Engineer: A tyrosine sits beside a proline on one strand of our target, an AA1-like domain-containing protein from Leotiomycetes. We start with an 84-residue helical minibinder.

The target is: MRPNILLALLSSTSIATATTFTAFPTTLTCNLASGTATFTTSELESIASAGVKETPFEKSASNTGSGRCQKINLPYYSSDLGKGAGQLYFVYDSKAKNIEFCTADTPSLTGGYPDTCDF

The starting binder is: MVEIEFSKKEKKFLRKEAKRFKKNGKKGFSGKEALAYLEFLRSASKDNEPAVLSDENRKLIKHILKRYAKALKSEELKEIAKKF

Structure prediction before any mutation:
Amino acid sequence: MRPNILLALLSSTSIATATTFTAFPTTLTCNLASGTATFTTSELESIASAGVKETPFEKSASNTGSGRCQKINLPYYSSDLGKGAGQLYFVYDSKAKNIEFCTADTPSLTGGYPDTCDF
Amino acid sequence: MVEIEFSKKEKKFLRKEAKRFKKNGKKGFSGKEALAYLEFLRSASKDNEPAVLSDENRKLIKHILKRYAKALKSEELKEIAKKF
Repeated sequence: MRPNILLALLSSTSIATATTFTAFPTTLTCNLASGTATFTTSELESIASAGVKETPFEKSASNTGSGRCQKINLPYYSSDLGKGAGQLYFVYDSKAKNIEFCTADTPSLTGGYPDTCDF
Repeated sequence: MVEIEFSKKEKKFLRKEAKRFKKNGKKGFSGKEALAYLEFLRSASKDNEPAVLSDENRKLIKHILKRYAKALKSEELKEIAKKF
């Protein structure tokens, strides 16, 4: 009649794992008509953590066809950076609870095409 | 290979896009992306002809169009991307 306390502790430990982040830059800087918009690692991680709860932008990052994440077979997300700065792109491994930074785009004033933010 | 039909209005938009891309260069594009996008714009701009793409290029161009539609808040690019 003793409940398996060891089993309960192992279950709690597994449930308590925190999300980890890979390749997020110290600073992300996006050039806008009004000046620059700058984001810290913590701000980007917060945006990405909320973003993985939404529908993926691509079913797999392999559908991007280029860039640093193009060989990663995981869901690919896009989230608004805010401040009119553009879009943050990342992948999520739900089994590992890991989010990996891919890139960020801003509306470009040069030629009217989106430009990559600096990181 | 995949064939995609574009309306006269869509072709007019894509011709403007091709001129804009050639004039302003390819900042924010990889060499692979720039080549594929330019080839697509050239193919899609031809009067009375469908655009013809490999399966690989269809996926790449769809992603490019979706990304730019989102970044530029462009309904025209969004609707074009849906044809892929």

Analyst: That tyrosine is target Y113, which meets binder E17, F21, F29, Y37 and Y68. All structures and binding effects here are computed, not measured, and may be mistaken.

Engineer: How does A71I, in binder helix 3, affect the favourability of binding?

Analyst: It goes up in the prediction. Alanine touches only target P114, while isoleucine also reaches G86, Q87, D105, T106 and P107, probably filling vacant space. Binder K27 loses its salt bridge to target D115, but this variant becomes the running best.

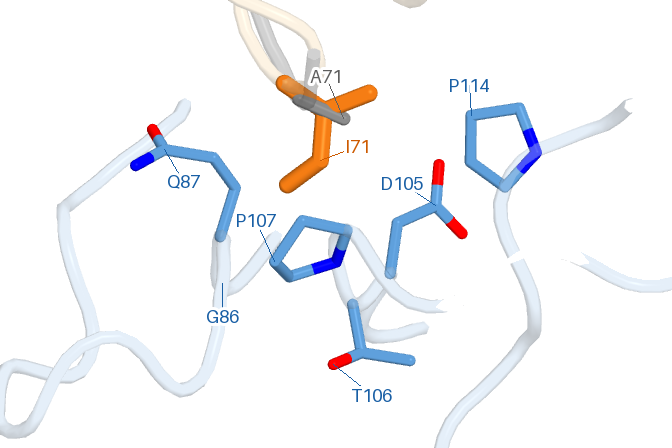
A71I, with the old side chain gray, the new one orange, and target G86, Q87, D105, T106, P107 and P114 blue. The close-ups each come from a single predicted structure, whose polar contacts are dashed; a bond that most other predictions lack is treated as absent in the text.

Engineer: Can a variant with F29K, E33L and L60W out-bind the running best?

Analyst: No, it is predicted to fall far short. Binder position 29 leaves target Y113, L33 loses the hydrogen bond to target S66, and W60 reaches target G67 and Q70. The binder shifts, pulling its H63 off target F57, E58 and T64. No single mutation can be blamed.

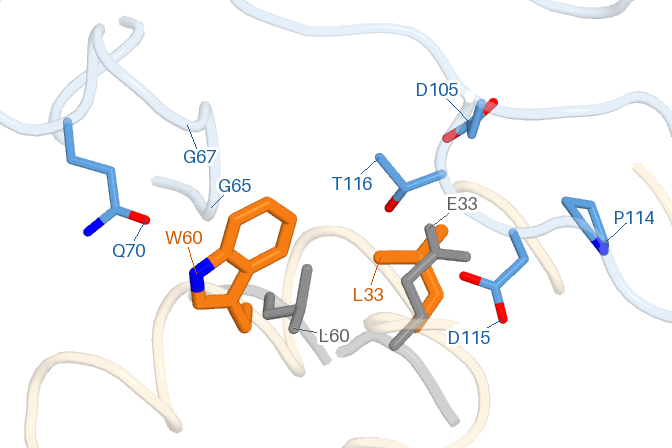
E33L and L60W near target G65, Q70, D105 and D115, with the old binder laid onto the new pose.

Engineer: True or false: E75K, in helix 4, would cost some binding.

Analyst: False; predicted binding is retained. Neither side chain steadily touches the target, which may be why reversing the charge matters little. E75 stays.

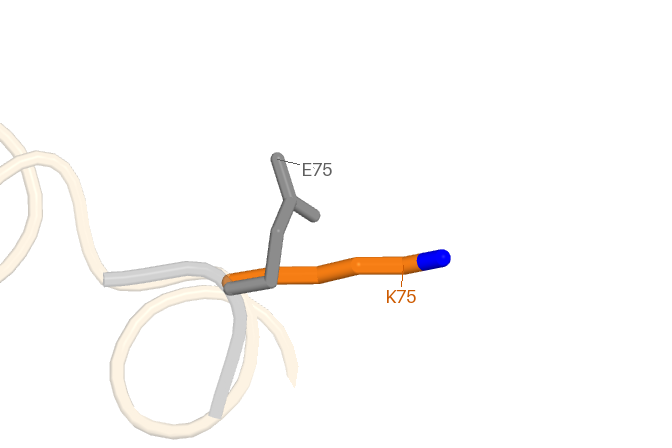
E75K, with no target residue close enough to draw.

Engineer: What do F21M, R67Y and Y68F together do to binding?

Analyst: It drops sharply in the prediction, with no reliable bound arrangement. The mutations alter two aromatic neighbours of target Y113 and remove the arginine that pairs with target D105. Their separate effects are unknown.

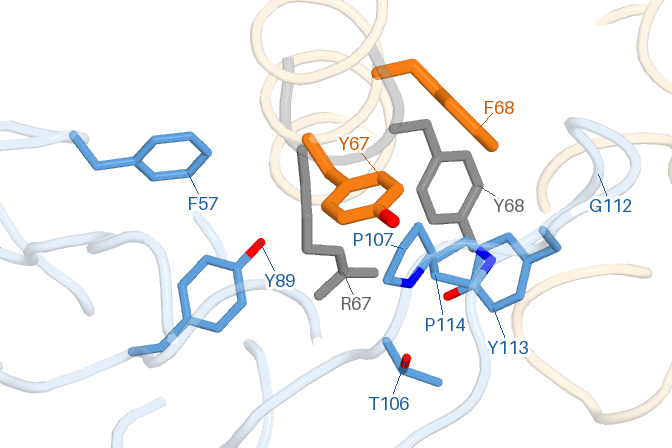
R67Y and Y68F near target F57, Y89, Y113 and P114.

Engineer: Can L60M, in helix 3, beat the running best?

Analyst: No, the prediction is a tie. Both hydrophobic side chains rest against target G65, so methionine apparently adds nothing. L60 stays.

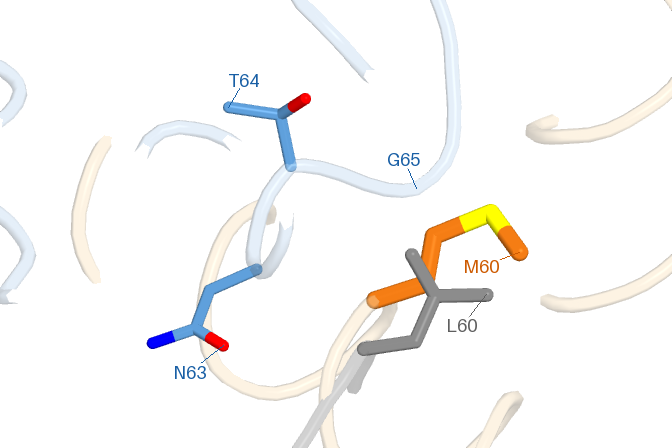
L60M near target N63, T64 and G65.

Engineer: True or false: N24Y, in helix 1, would weaken binding.

Analyst: False; it gains predicted binding and is carried forward. Asparagine touches only target G111, whereas tyrosine spans T110, G111 and Y113. Glycine leaves the backbone exposed, which plausibly suits a flat ring. Binder R20 also gains a hydrogen bond to target Y113.

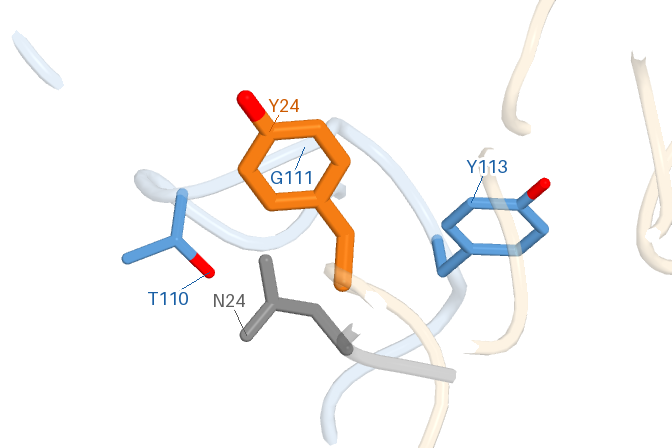
N24Y near target T110, G111 and Y113, with the old binder laid onto the new pose.

Engineer: How does binding respond to E17D, in the same helix?

Analyst: Predicted binding falls steeply. The shorter acid still touches and hydrogen-bonds to target Y113, but binder R20 loses its hydrogen bond to that tyrosine and Y24 loses contact with it. Those changes don't clearly explain so large a drop.

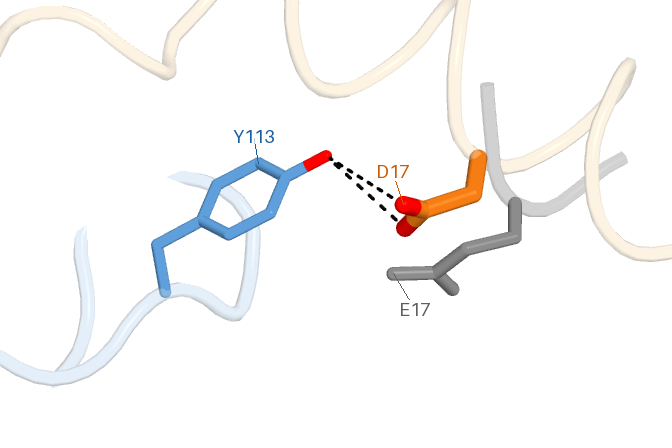
E17D beside target Y113.

Engineer: Can Y24N, E39H and H63E together out-bind the running best?

Analyst: No, they fall far short in the prediction, and the binder's placement becomes uncertain. Y24N undoes the earlier gain, and binder position 39 had no steady contact. H63E replaces a hydrogen-bond partner of target E58 with an acid, which could repel it.

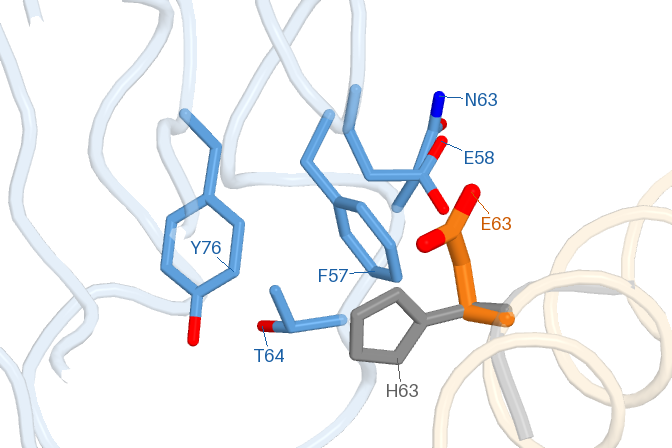
H63E near target F57, E58, N63, T64 and Y76, with the variant laid onto the earlier design's pose.

Engineer: True or false: S54T, in a binder loop, would sacrifice binding.

Analyst: False; computed binding holds level. Neither small hydroxyl side chain keeps contact with the target, and S54 stays.

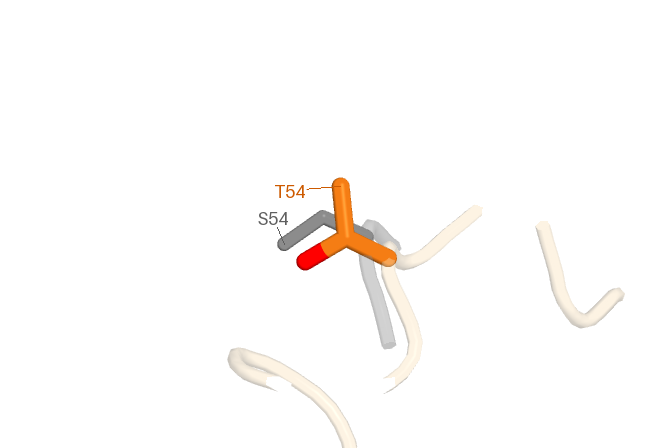
S54T, with no target residue near enough to show.

Engineer: How does K32T, in helix 2, affect binding?

Analyst: It is essentially unaffected in the prediction. Lysine only grazes target G65 and threonine makes no lasting contact, so there seems little to lose. K32 stays.

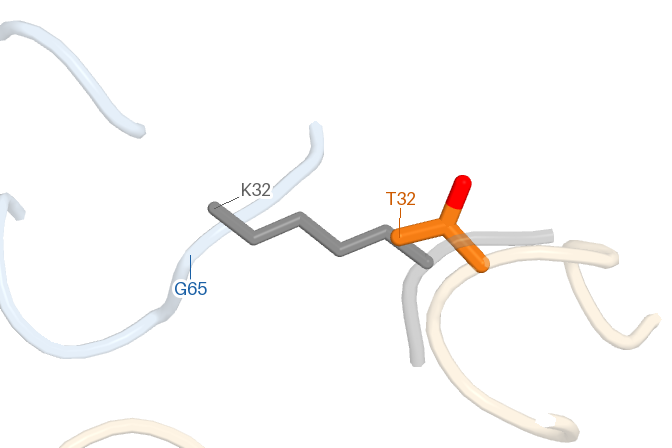
K32T near target G65.

Engineer: Can F29Q with K70I outdo the running best?

Analyst: Yes, it is predicted to, and both mutations are kept. In the binder loop, Q29 trades packing against target P114 for a hydrogen bond to its backbone. I70 meets target F57 and Q87 as lysine did, but an uncharged, hydrophobic side chain may suit that phenyl ring better. Either could be responsible.

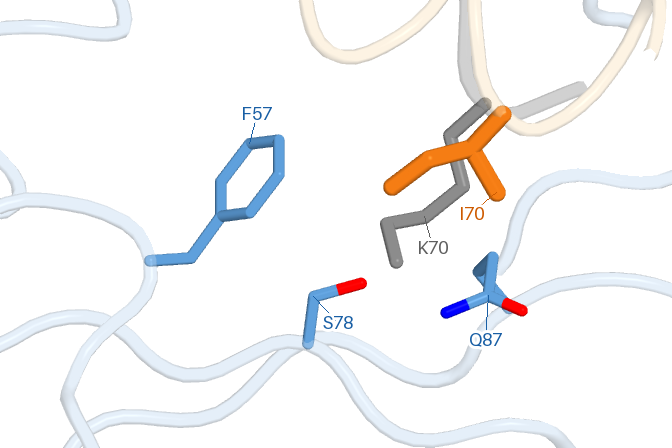
K70I near target F57, S78 and Q87.

Engineer: True or false: Y68V, in helix 3, would cost binding.

Analyst: True, predicted binding is lost. Valine still touches target Y113 and P114, but binder E17 and R20 lose contacts with Y113. The larger ring may help hold that cluster together.

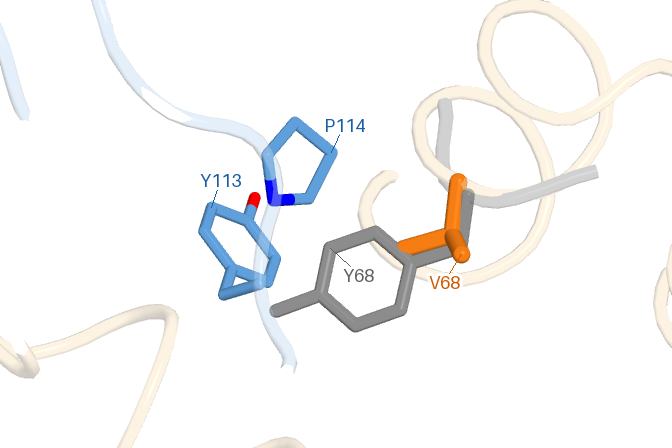
Y68V beside target Y113 and P114.

Engineer: What does E17D do to binding now, alongside Q29 and I70?

Analyst: This time the prediction hardly moves. Aspartate hydrogen-bonds to target Y113 but no longer packs against it. The earlier penalty seems to depend on the surrounding design, though the contacts don't show why. E17 stays.

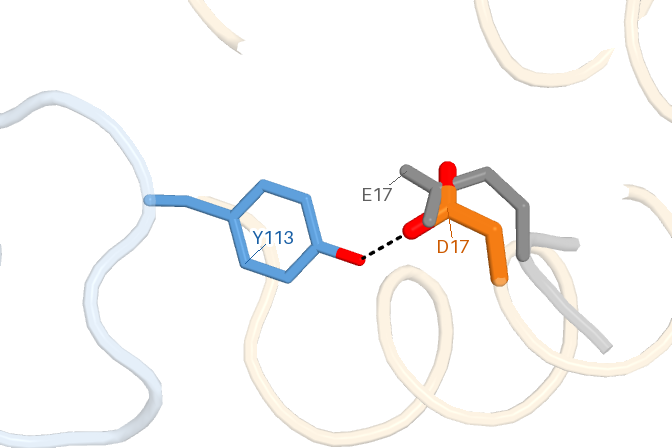
E17D next to target Y113.

Engineer: Can K62R, H63V and Y68F, all in helix 3, out-bind the running best?

Analyst: Yes, by prediction they can, and all three carry forward. R62 forms a salt bridge with target E58 where lysine had no steady contact. V63 gives up histidine's hydrogen bond but still sits against target E58, N63 and T64. F68 keeps a ring on target Y113 and P114. The new charge pair may help, but the gain belongs to the set.

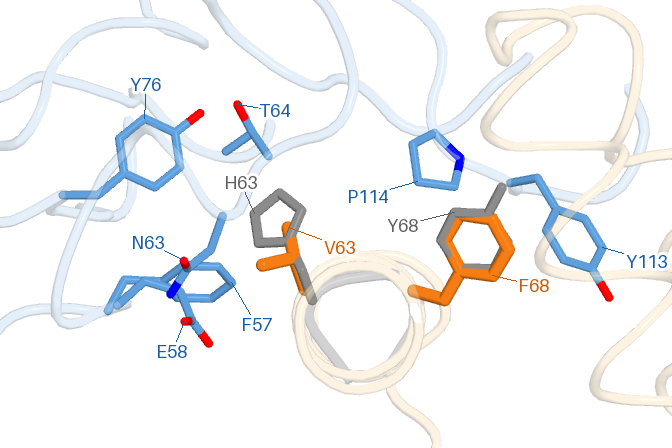
H63V and Y68F near target E58, N63, T64, Y113 and P114.

Engineer: True or false: R62T, V63Y and F68I would give up some binding.

Analyst: True, modelled binding weakens. T62 loses the bridge to target E58, while Y63 reaches target F57 and hydrogen-bonds to Y76. I68 still meets target Y113 and P114, without a ring. Losing the charge pair or the ring could outweigh the new contacts.

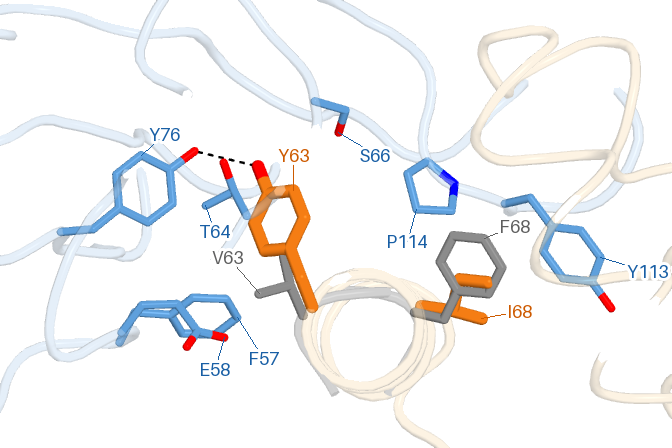
V63Y and F68I near target F57, T64, Y76, Y113 and P114.

Engineer: How do F21E, R67K and F68L affect the favourability of binding?

Analyst: It goes down in the prediction. K67 preserves the salt bridge to target D105, and L68 stays against target Y113 and P114. But E21 moves from target Y113 to G112, and binder E17 and R20 lose contacts with Y113 too. Removing two rings around that tyrosine is a plausible cause.

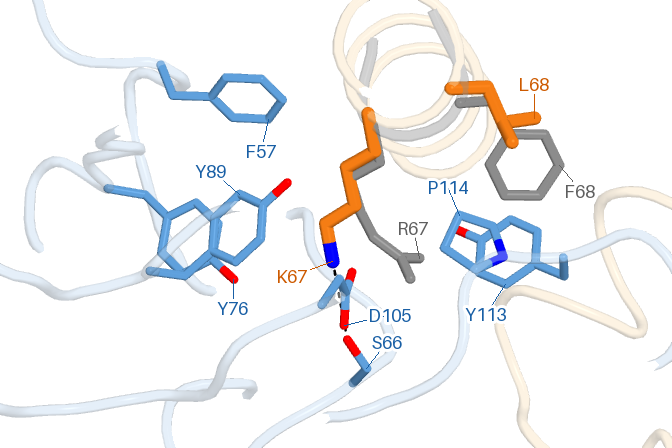
R67K and F68L near target F57, Y89, D105, Y113 and P114.

Engineer: Can F68W out-bind the running best?

Analyst: No, its predicted binding falls short. Tryptophan touches the same target Y113 and P114, so the contacts don't explain the loss. Its double ring may be too bulky.

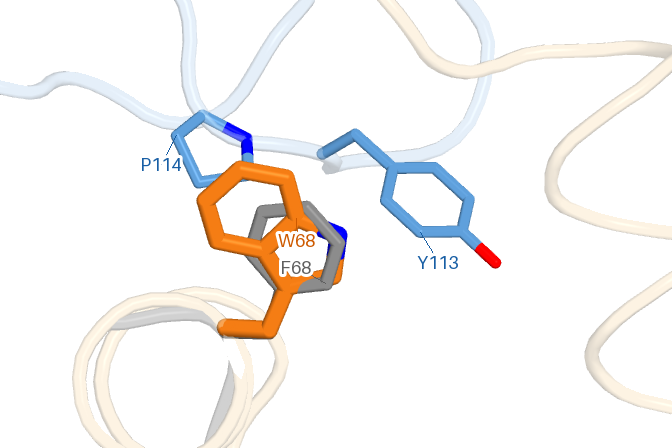
F68W beside target Y113 and P114.

Engineer: Which design comes out best overall?

Analyst: The one carrying N24Y, F29Q, K62R, H63V, Y68F, K70I and A71I. It is predicted to bind far better than the start, with a confidently modelled interface.

Its sequence is: MVEIEFSKKEKKFLRKEAKRFKKYGKKGQSGKEALAYLEFLRSASKDNEPAVLSDENRKLIRVILKRFAIILKSEELKEIAKKF

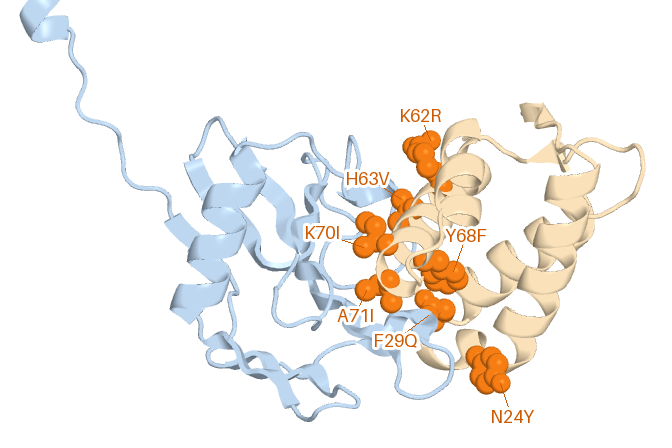
The final complex, with the target pale blue, the binder pale orange, and side chains that differ from the start as orange spheres.

Engineer: So what does this target want from a binder?

Analyst: The predictions favor enclosing target Y113 and P114. That means tyrosine at binder position 24, a single aromatic ring at 68, and a branched hydrophobic side chain at 71 reaching toward target P107. Binder F21 and the hydrogen-bonding E17 complete that patch, with glutamate the safer acid.

Along helix 3, the favored design pairs binder R62 and K66 with target E58, and binder R67 with target D105. Binder V63 and I70 add hydrophobic packing, and Q29 supplies a hydrogen bond, although these three and R62 arrive only in combinations.

The predictions argue against valine or tryptophan at binder position 68 and, less certainly, against isoleucine or leucine there, losing the ring at 21, or placing an acid at 63. The single mutations at binder positions 32, 54, 60 and 75 make little predicted difference.